Side-chain substitutions in a minibinder against a bacterial antitoxin

The binding site on this bacterial antitoxin poses a problem of mixed chemistry. Its helices present leucine, valine and methionine side chains close beside lysines, arginines and carboxylates, so a partner must cover nonpolar surface while accommodating charges of both signs. The starting design is a 66-residue minibinder that lays two helices across this site. All binding outcomes here are computed from predicted structures, and nothing is measured.

Target sequence: MNQQITIEVSEQVWRRANILAQRNQSKPEHVLGEWLEETVSETQIEDLTDEEILALTENKFDDEQQNNFSLLLEHNREGTLNDERKRELDEMMRIYENGLLRKSKALRVAVERGLIAPLAG

Starting binder sequence: DPPPSPAAYMIADLFEFLGAWAEYLRGRPASPETISRFKERVLVLLSVVVFFVRLLRRRRRRRRRR

Co-folded model of the target and the binder:
């Protein structure tokens, strides 16, 4: 569940967020939120317990999510998505991307910790 | 048969990711920001794949002294 907060940032931080937001055609608030999430995600991955790391190595869409994602991609290829469905695909794409990045980092950490064999066979 | 290695799973995930992006990009204009996001994600995934491949190339059975 997303939280909304009000924070003070330095002029330098705000200026840099505005520059990137303009390049990405987004809002500086969005840029700041992404920076915070990326920082937490990196720290969180390396600080996770062995059990949490192993769980992340299995991260993926469940069957219902996968079916919906696949159907949206198929309709997108065919050019038959309306605007609402395009926004749904955009959201699912970001979730898929972020989930796969976390899984890949967890796999590297799991191997580094000796939790799984790096390359069996 | 032994189960596939983590490297094999990551390579399969990488191909699936590339396929998903190909379908995603077909239905819309590719903005510079979208292309940059794609490239960044691919580079991160490739770095993990390379990590596993390098471990495979360096891994070998211990042998008696020559």
């Amino acid at each position: 569940m997303n939280q909304q907060i009000t924070i003070e940032v330095s002029e330098q931080v705000w200026r840099r967020a505005n520059i990137l937001a303009q390049r990405n055609q987004s809002k500086p608030e969005h840029v700041l939120g992404e920076w915070l999430e990326e920082t937490v995600s990196e720290t969180q991955i390396e600080d996770l317990t062995d059990e949490e790391i192993l769980a992340l190595t299995e991260n993926k869409f469940d069957d219902e999510q996968q079916n919906n994602f696949s159907l949206l991609l198929e309709h997108n290829r065919e050019g038959t998505l309306n605007d609402e469905r395009k926004r749904e695909l955009d959201e699912m794409m970001r979730i898929y991307e972020n989930g796969l990045l976390r899984k890949s980092k967890a796999l590297r950490v799991a191997v580094e910790r000796g939790l799984i064999a790096p390359l069996a066979g | 048969d032994p189960p596939p290695s983590p490297a094999a799973y990551m390579i399969a995930d990488l191909f699936e990711f590339l396929g998903a992006w190909a379908e995603y990009l077909r239905g819309r204009p590719a903005s510079p920001e979208t292309i940059s996001r794609f490239k960044e994600r691919v580079l991160v995934l490739l770095s993990v794949v390379v990590f596993f491949v390098r471990l495979l190339r360096r891994r070998r059975r211990r042998r008696r002294r020559r």

Each variant is made from, and compared with, the best design so far, called the parent. All substitutions are in the binder.

The first variant combines R37Q and F52K in the second helix. Binder Arg37 forms a salt bridge with target Glu97 and lies against target Arg94, while binder Phe52 rests on target Leu107 and Val111. With both substitutions, the target is predicted to find the binder a much looser partner. No reliable pose emerges. Removing an ion pair and placing a charge on nonpolar surface could each be costly, and their effects cannot be separated here.

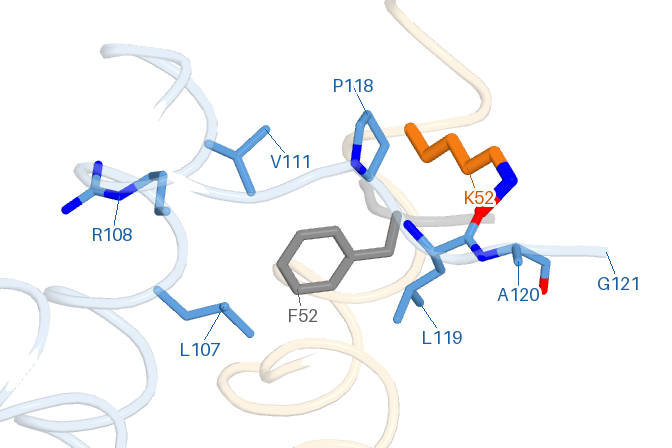
F52K is shown near target Leu107, Arg108, Val111 and Pro118, with the old side chain gray, the new one orange and target residues blue. Dashes in these pictures mark polar contacts in a single prediction; only those that persist from model to model count as bonds in the text.

Next, L45R is examined, at a second-helix leucine that lies on target Leu100 and Leu101. Predicted binding is greatly diminished by it. The complex cannot be modelled with confidence, probably because a guanidinium group is expensive to strip of water and gains little from the two leucines.

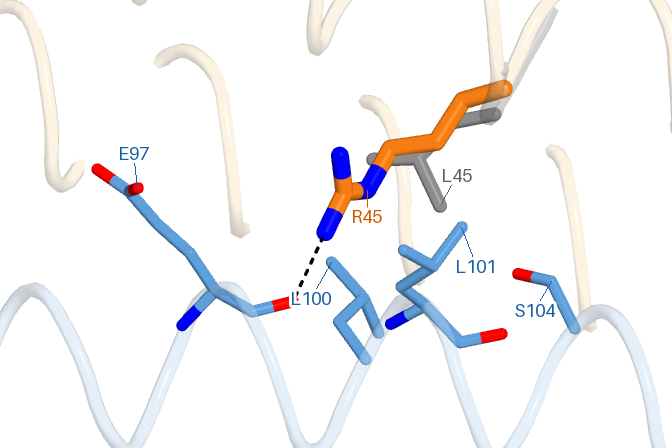
L45R is shown with target Glu97, Leu100, Leu101 and Ser104.

Farther along that helix, L55I alters a leucine in contact with target Val111. Against the target, it makes for an essentially unchanged binder in the prediction. Isoleucine keeps Val111 and also reaches target Pro118, so this position seems indifferent to where an aliphatic side chain branches. The starting design remains the parent.

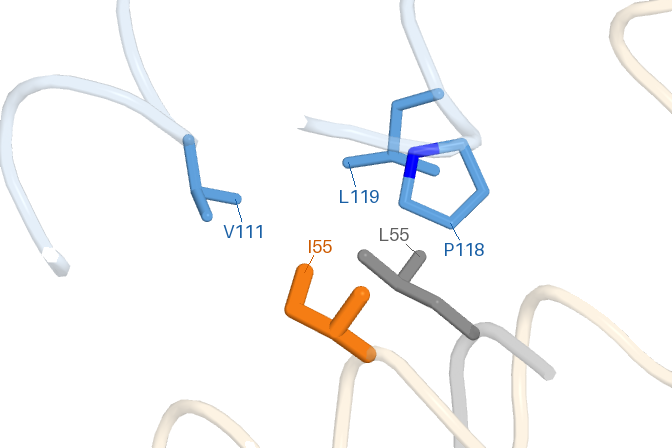
L55I is shown with target Val111, Pro118 and Leu119.

V48K and F51P change neighboring turns of the second helix, where binder Val48 meets target Ser104 and binder Phe51 lies along target Arg108 and Glu112. The computed outcome is a large loss of binding. No dependable arrangement of the two chains is found. Lysine would crowd a charge toward target Lys105 and Arg108, while proline removes both an aromatic ring and a helical backbone hydrogen bond; either might be responsible.

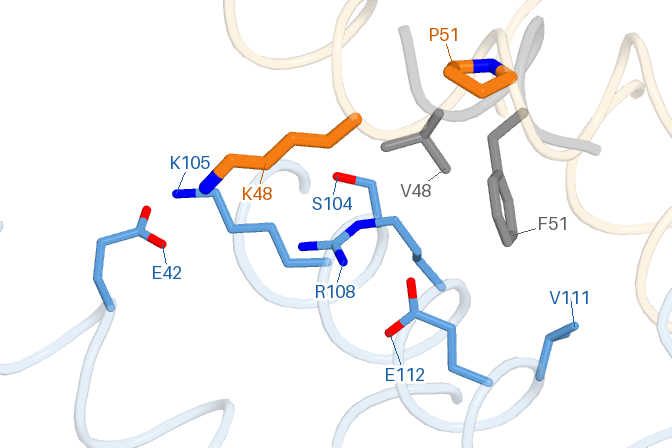
V48K and F51P are shown with the variant laid onto the earlier design's pose, near target Ser104, Lys105, Arg108 and Glu112.

The Y9R variant replaces a first-helix tyrosine that has no consistent contact with the target. It is predicted to be the stronger binder. Arginine forms a salt bridge with target Glu58 and a hydrogen bond to the backbone of target Thr57. These additions apparently outweigh its closeness to the like charge of target Lys103. Y9R is carried forward in the new parent.

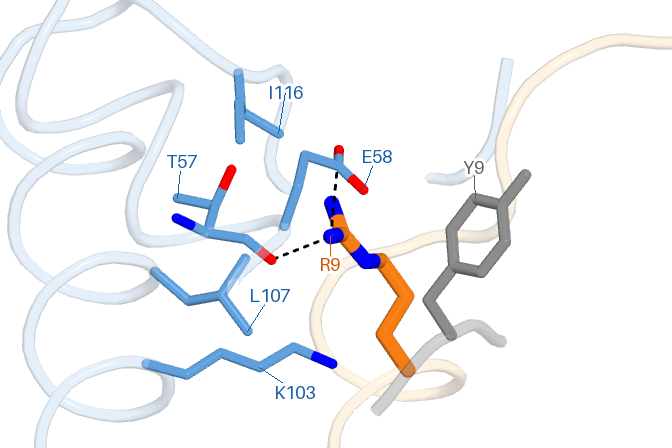
Y9R is shown with target Thr57, Glu58, Lys103, Leu107 and Ile116.

W21K is paired with R26Y. Binder Trp21, in the first helix, covers target Met93 and Glu97, and binder Arg26, in the connecting loop, leans on target Arg77. If these substitutions are engineered into the binder, the target is expected to find it a looser partner. Both new residues keep the old neighbors, and Lys21 adds a salt bridge to Glu97, but binder Arg37 loses its own bridge to that glutamate. The lysine may merely displace an existing partner while giving up the broad indole surface, although R26Y could contribute.

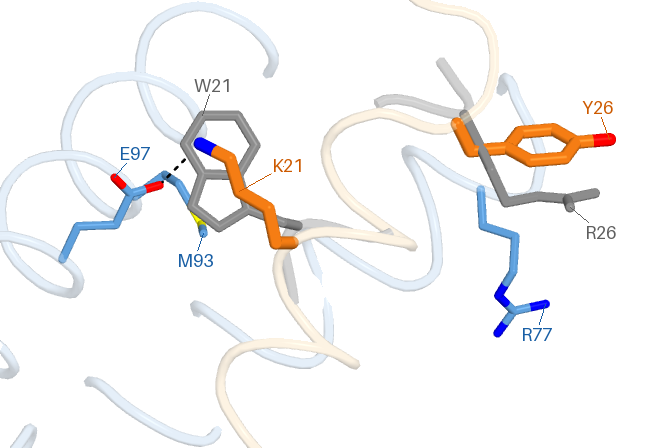
W21K and R26Y are shown with target Arg77, Met93 and Glu97.

P4R and A20I are examined together. Binder Pro4, in the N-terminal loop, only grazes target Ala120, and binder Ala20, in the first helix, scarcely reaches target Phe69, Leu73, Met93 and Tyr96. Modelled binding is enhanced by the pair. Ile20 now sits firmly against that nonpolar cluster, whereas Arg4 finds no lasting partner. Filling the space above the alanine is the likelier explanation, though neither substitution is tested alone. Both join Y9R in the parent.

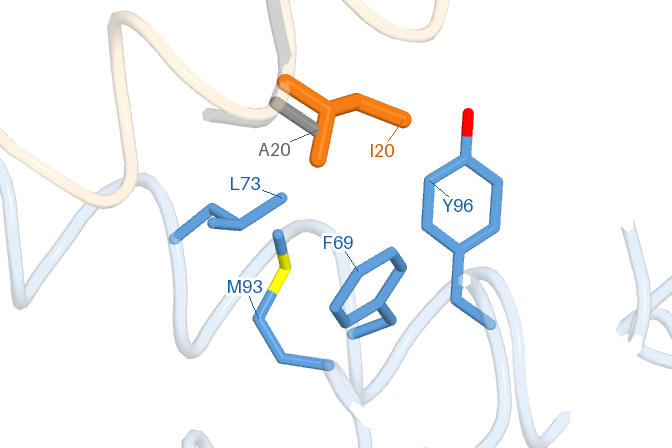
A20I is shown with target Phe69, Leu73, Met93 and Tyr96.

R54E reverses the charge of a second-helix residue that has no persistent target contact. It makes for a binder of about the same predicted strength. The glutamate also stays clear of the target, which presumably explains why the sign of the charge matters so little. The parent is retained.

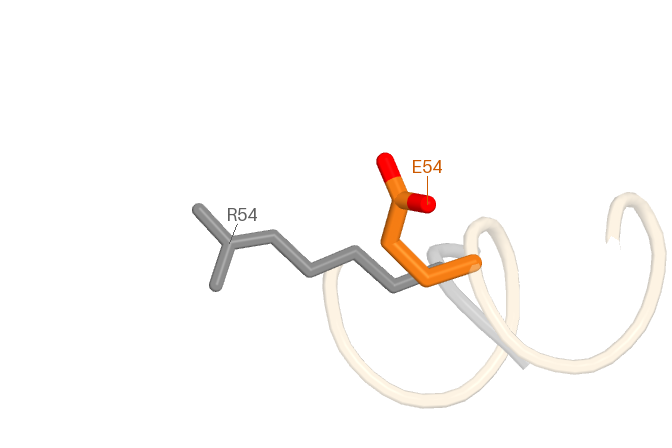
R54E is shown with no target residue close enough to be drawn.

F51V and R59L lie toward the end of the second helix, where binder Phe51 spans target Arg108 and Glu112 and binder Arg59 touches target Pro118. The predicted outcome is a loss of binding. Leu59 preserves the Pro118 contact, but Val51 keeps only Arg108, and binder Phe17 and Arg41 lose packing elsewhere. A valine may be too short to replace the ring, though a cost from R59L is not excluded.

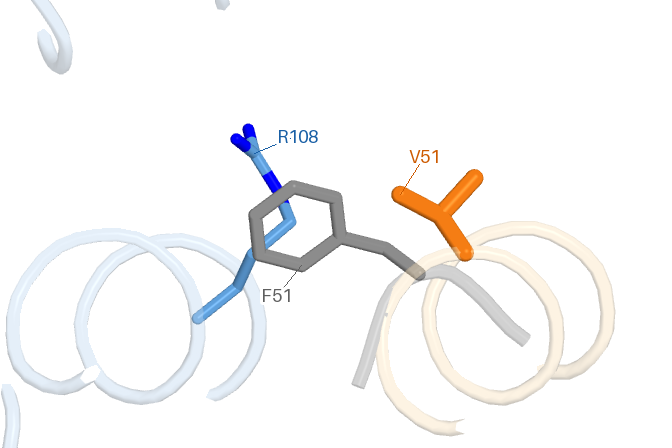
F51V is shown beside target Arg108, with the old binder laid onto the new pose.

Another variant carries P6A and R28I. Binder Pro6 begins the first helix against target Val111, Ile116, Ala117 and Pro118, and binder Arg28, in the connecting loop, hydrogen-bonds to target Asn76 and pairs with target Asp90. The variant is computed to be neither stronger nor weaker than the parent, which stays. Ala6 has less packing but forms a backbone hydrogen bond with Ala117. Ile28 only brushes Asn76, while binder Arg37 takes up a bridge to Asp90. These exchanges may roughly cancel.

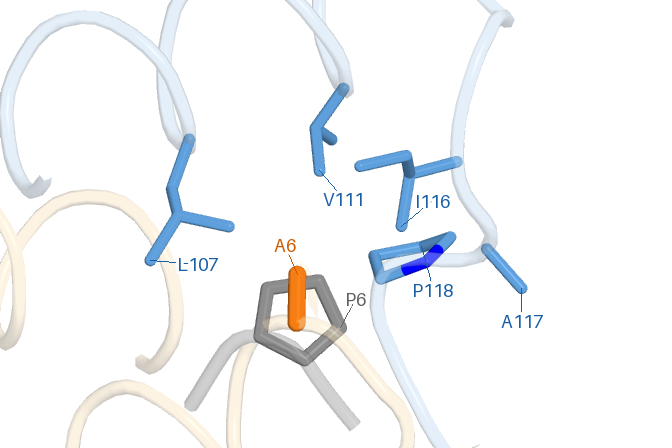
P6A is shown with target Leu107, Val111, Ile116, Ala117 and Pro118.

W21Y and R28L alter the binder tryptophan over target Met93 and Glu97 and the binder arginine bound to target Asn76 and Asp90. With these in place, the target is predicted to find the binder a far looser partner. Tyr21 retains both neighbors and hydrogen-bonds to Glu97, Leu28 makes only a glancing contact with target Lys86, and binder Ile20 loses target Leu73. Since the previous variant tolerates losing Arg28, suspicion falls on the smaller ring at position 21, but the contacts do not fully explain so large an effect.

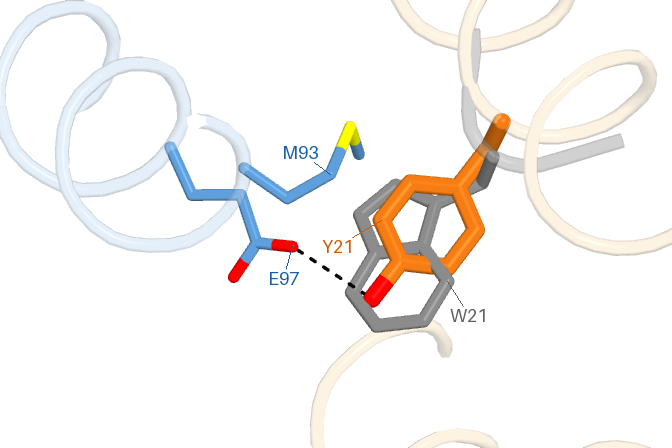
W21Y is shown with target Met93 and Glu97.

Here F17Y and F52Y are examined, each adding a hydroxyl to a ring. Binder Phe17, in the first helix, lies on target Tyr96 and Leu100, and binder Phe52 on target Leu107, Arg108 and Val111. Predicted binding is sharply diminished. Both tyrosines keep these contacts, and Tyr17 gains a hydrogen bond to target Glu97, although binder Arg37, Phe51 and Arg59 lose some packing. The hydroxyls may be costly to bury or may shift the helices, and which of the two matters is unresolved.

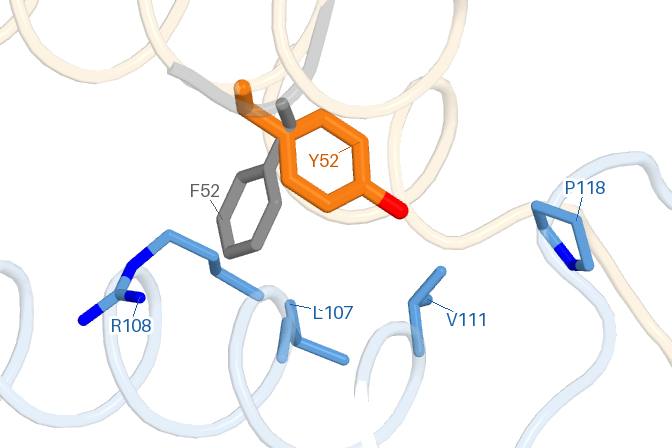
F52Y is shown with target Leu107, Arg108, Val111 and Pro118, the old binder having been laid onto the new pose.

S36R replaces a second-helix serine that hydrogen-bonds to target Asn24. Against the target, it makes for a practically unchanged binder in the model. The arginine forms a salt bridge with target Glu34 instead. One polar contact seems to be traded for another of similar worth, and the parent keeps its serine.

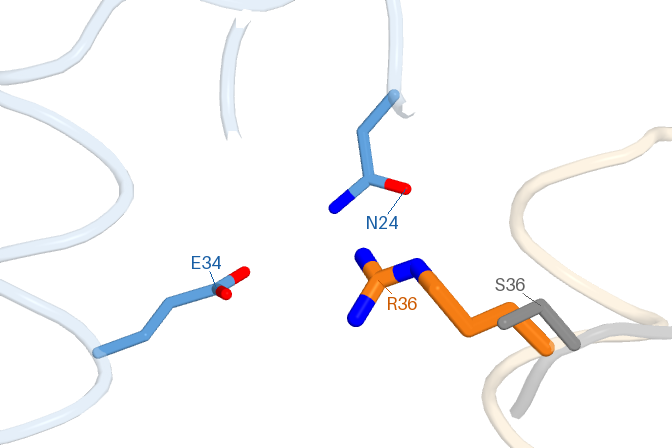
S36R is shown with target Asn24 and Glu34.

M10W and L55M involve both helices, with binder Met10 resting on target Ser104 and Leu107 and binder Leu55 on target Pro118. The computed outcome is no real change in binding. Trp10 extends its coverage to target Leu100 and Lys103, and Met55 shifts to target Val111, but binder Arg9 loses its hydrogen bond to target Thr57. The added bulk may cost about as much as it brings, and neither substitution is kept.

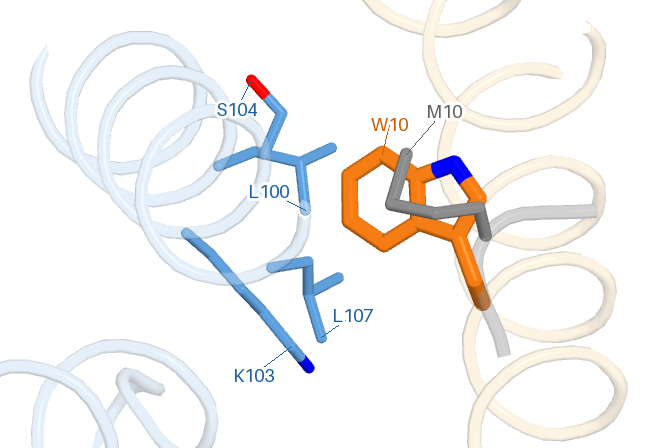
M10W is shown with target Leu100, Lys103, Ser104 and Leu107.

The R37V variant changes only the binder arginine that lies along target Arg94 and bridges to target Glu97. It is predicted to be by far the weaker binder. Valine makes no sustained target contact, and binder Leu45 loses its hold on target Leu101. The reach and charge of arginine thus appear to be worth more than any repulsion from Arg94. This also suggests that R37Q contributes to the result of the first variant.

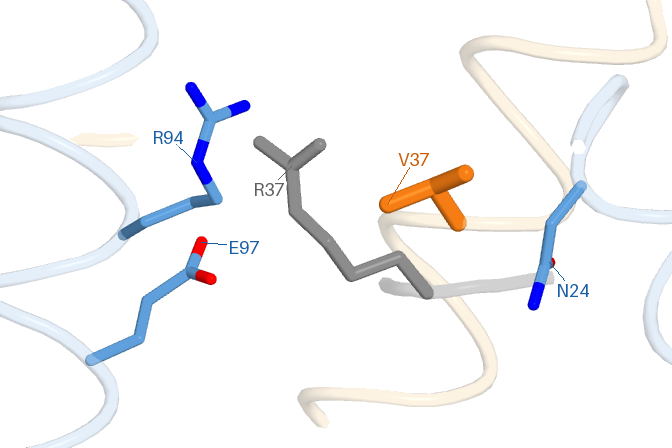
R37V is shown with target Asn24, Arg94 and Glu97.

R28P removes the loop arginine that engages target Asn76 and Asp90. If it is engineered into the binder, the target is expected to find an essentially unchanged partner. Proline only skims target Asn76 and Lys86, while binder Arg41 gains a hydrogen bond to target Asn98. The Arg28 contacts therefore seem dispensable, perhaps because water competes well for them, which further implicates W21Y in the earlier pairing with R28L. The parent is not replaced.

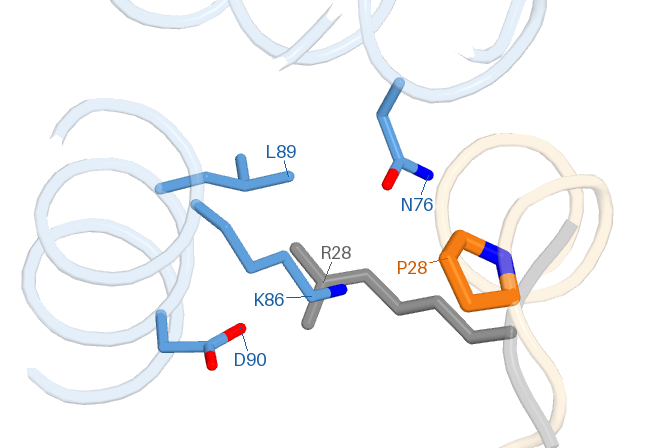
R28P is shown with target Asn76, Lys86, Leu89 and Asp90.

P2Y is examined at an N-terminal loop position with no stable target contact. Predicted binding is effectively unaffected by it. Tyrosine likewise finds no regular partner, so its extra surface probably goes unused, and the parent stands.

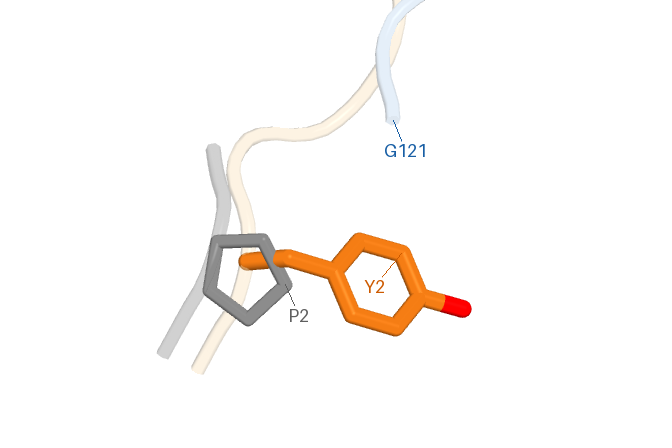
P2Y is shown with target Gly121.

F17N and V44A shrink two nonpolar side chains: binder Phe17, on target Tyr96 and Leu100, and binder Val44, on target Leu101. Together they make for a much worse binder in the prediction. Asn17 hydrogen-bonds to Tyr96 and still touches Leu100, but Ala44 hardly reaches Leu101, and binder Arg41 loses that leucine too. A hydrogen bond seemingly cannot repay the lost nonpolar coverage, though the cost cannot be divided between the two substitutions.

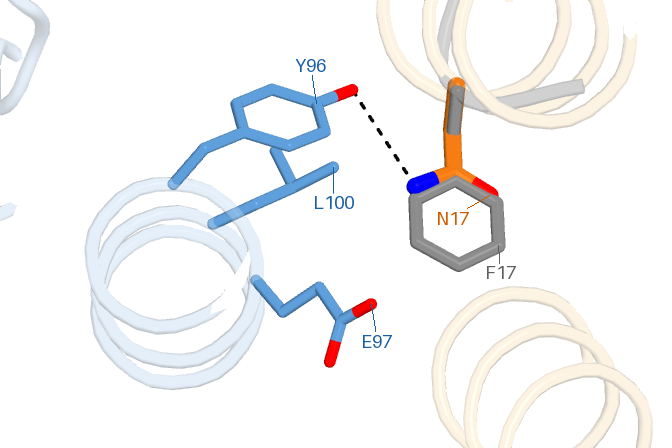
F17N is shown with target Tyr96, Glu97 and Leu100.

The best design overall carries P4R, Y9R and A20I. Its interface is modelled with confidence, and it is predicted to bind far better than the starting design.

Final binder sequence: DPPRSPAARMIADLFEFLGIWAEYLRGRPASPETISRFKERVLVLLSVVVFFVRLLRRRRRRRRRR

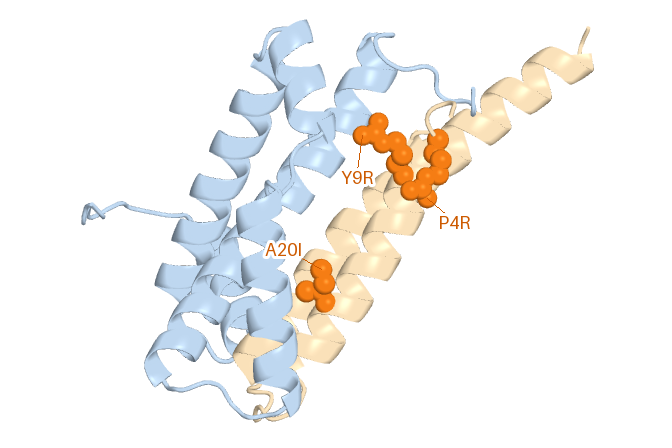
The whole final complex is shown with the target pale blue, the binder pale orange and the side chains that differ from the start as orange spheres.

For this target, the predictions favor a nonpolar core with long, positively charged side chains placed to reach specific carboxylates. Single substitutions support leucine at binder position 45 over target Leu100 and Leu101, arginine at 37 beside target Glu97, and arginine at 9 beside target Glu58 and Thr57. Paired substitutions point, less certainly, to isoleucine at 20 in the target cluster of Phe69, Leu73, Met93 and Tyr96, tryptophan at 21 over target Met93, and phenylalanine at 17, 51 and 52. The binder valines at 44 and 48 are also best retained on that evidence. Binder positions 2, 28, 36, 54 and 55 appear more permissive.

The predictions disfavor putting charge onto the target's leucine surface, shortening Arg37, and probably also shrinking or hydroxylating the binder's aromatic rings or placing proline within its second helix. A new hydrogen bond or salt bridge to target Glu97 is not expected to help when it comes at the expense of existing packing or an existing ion pair.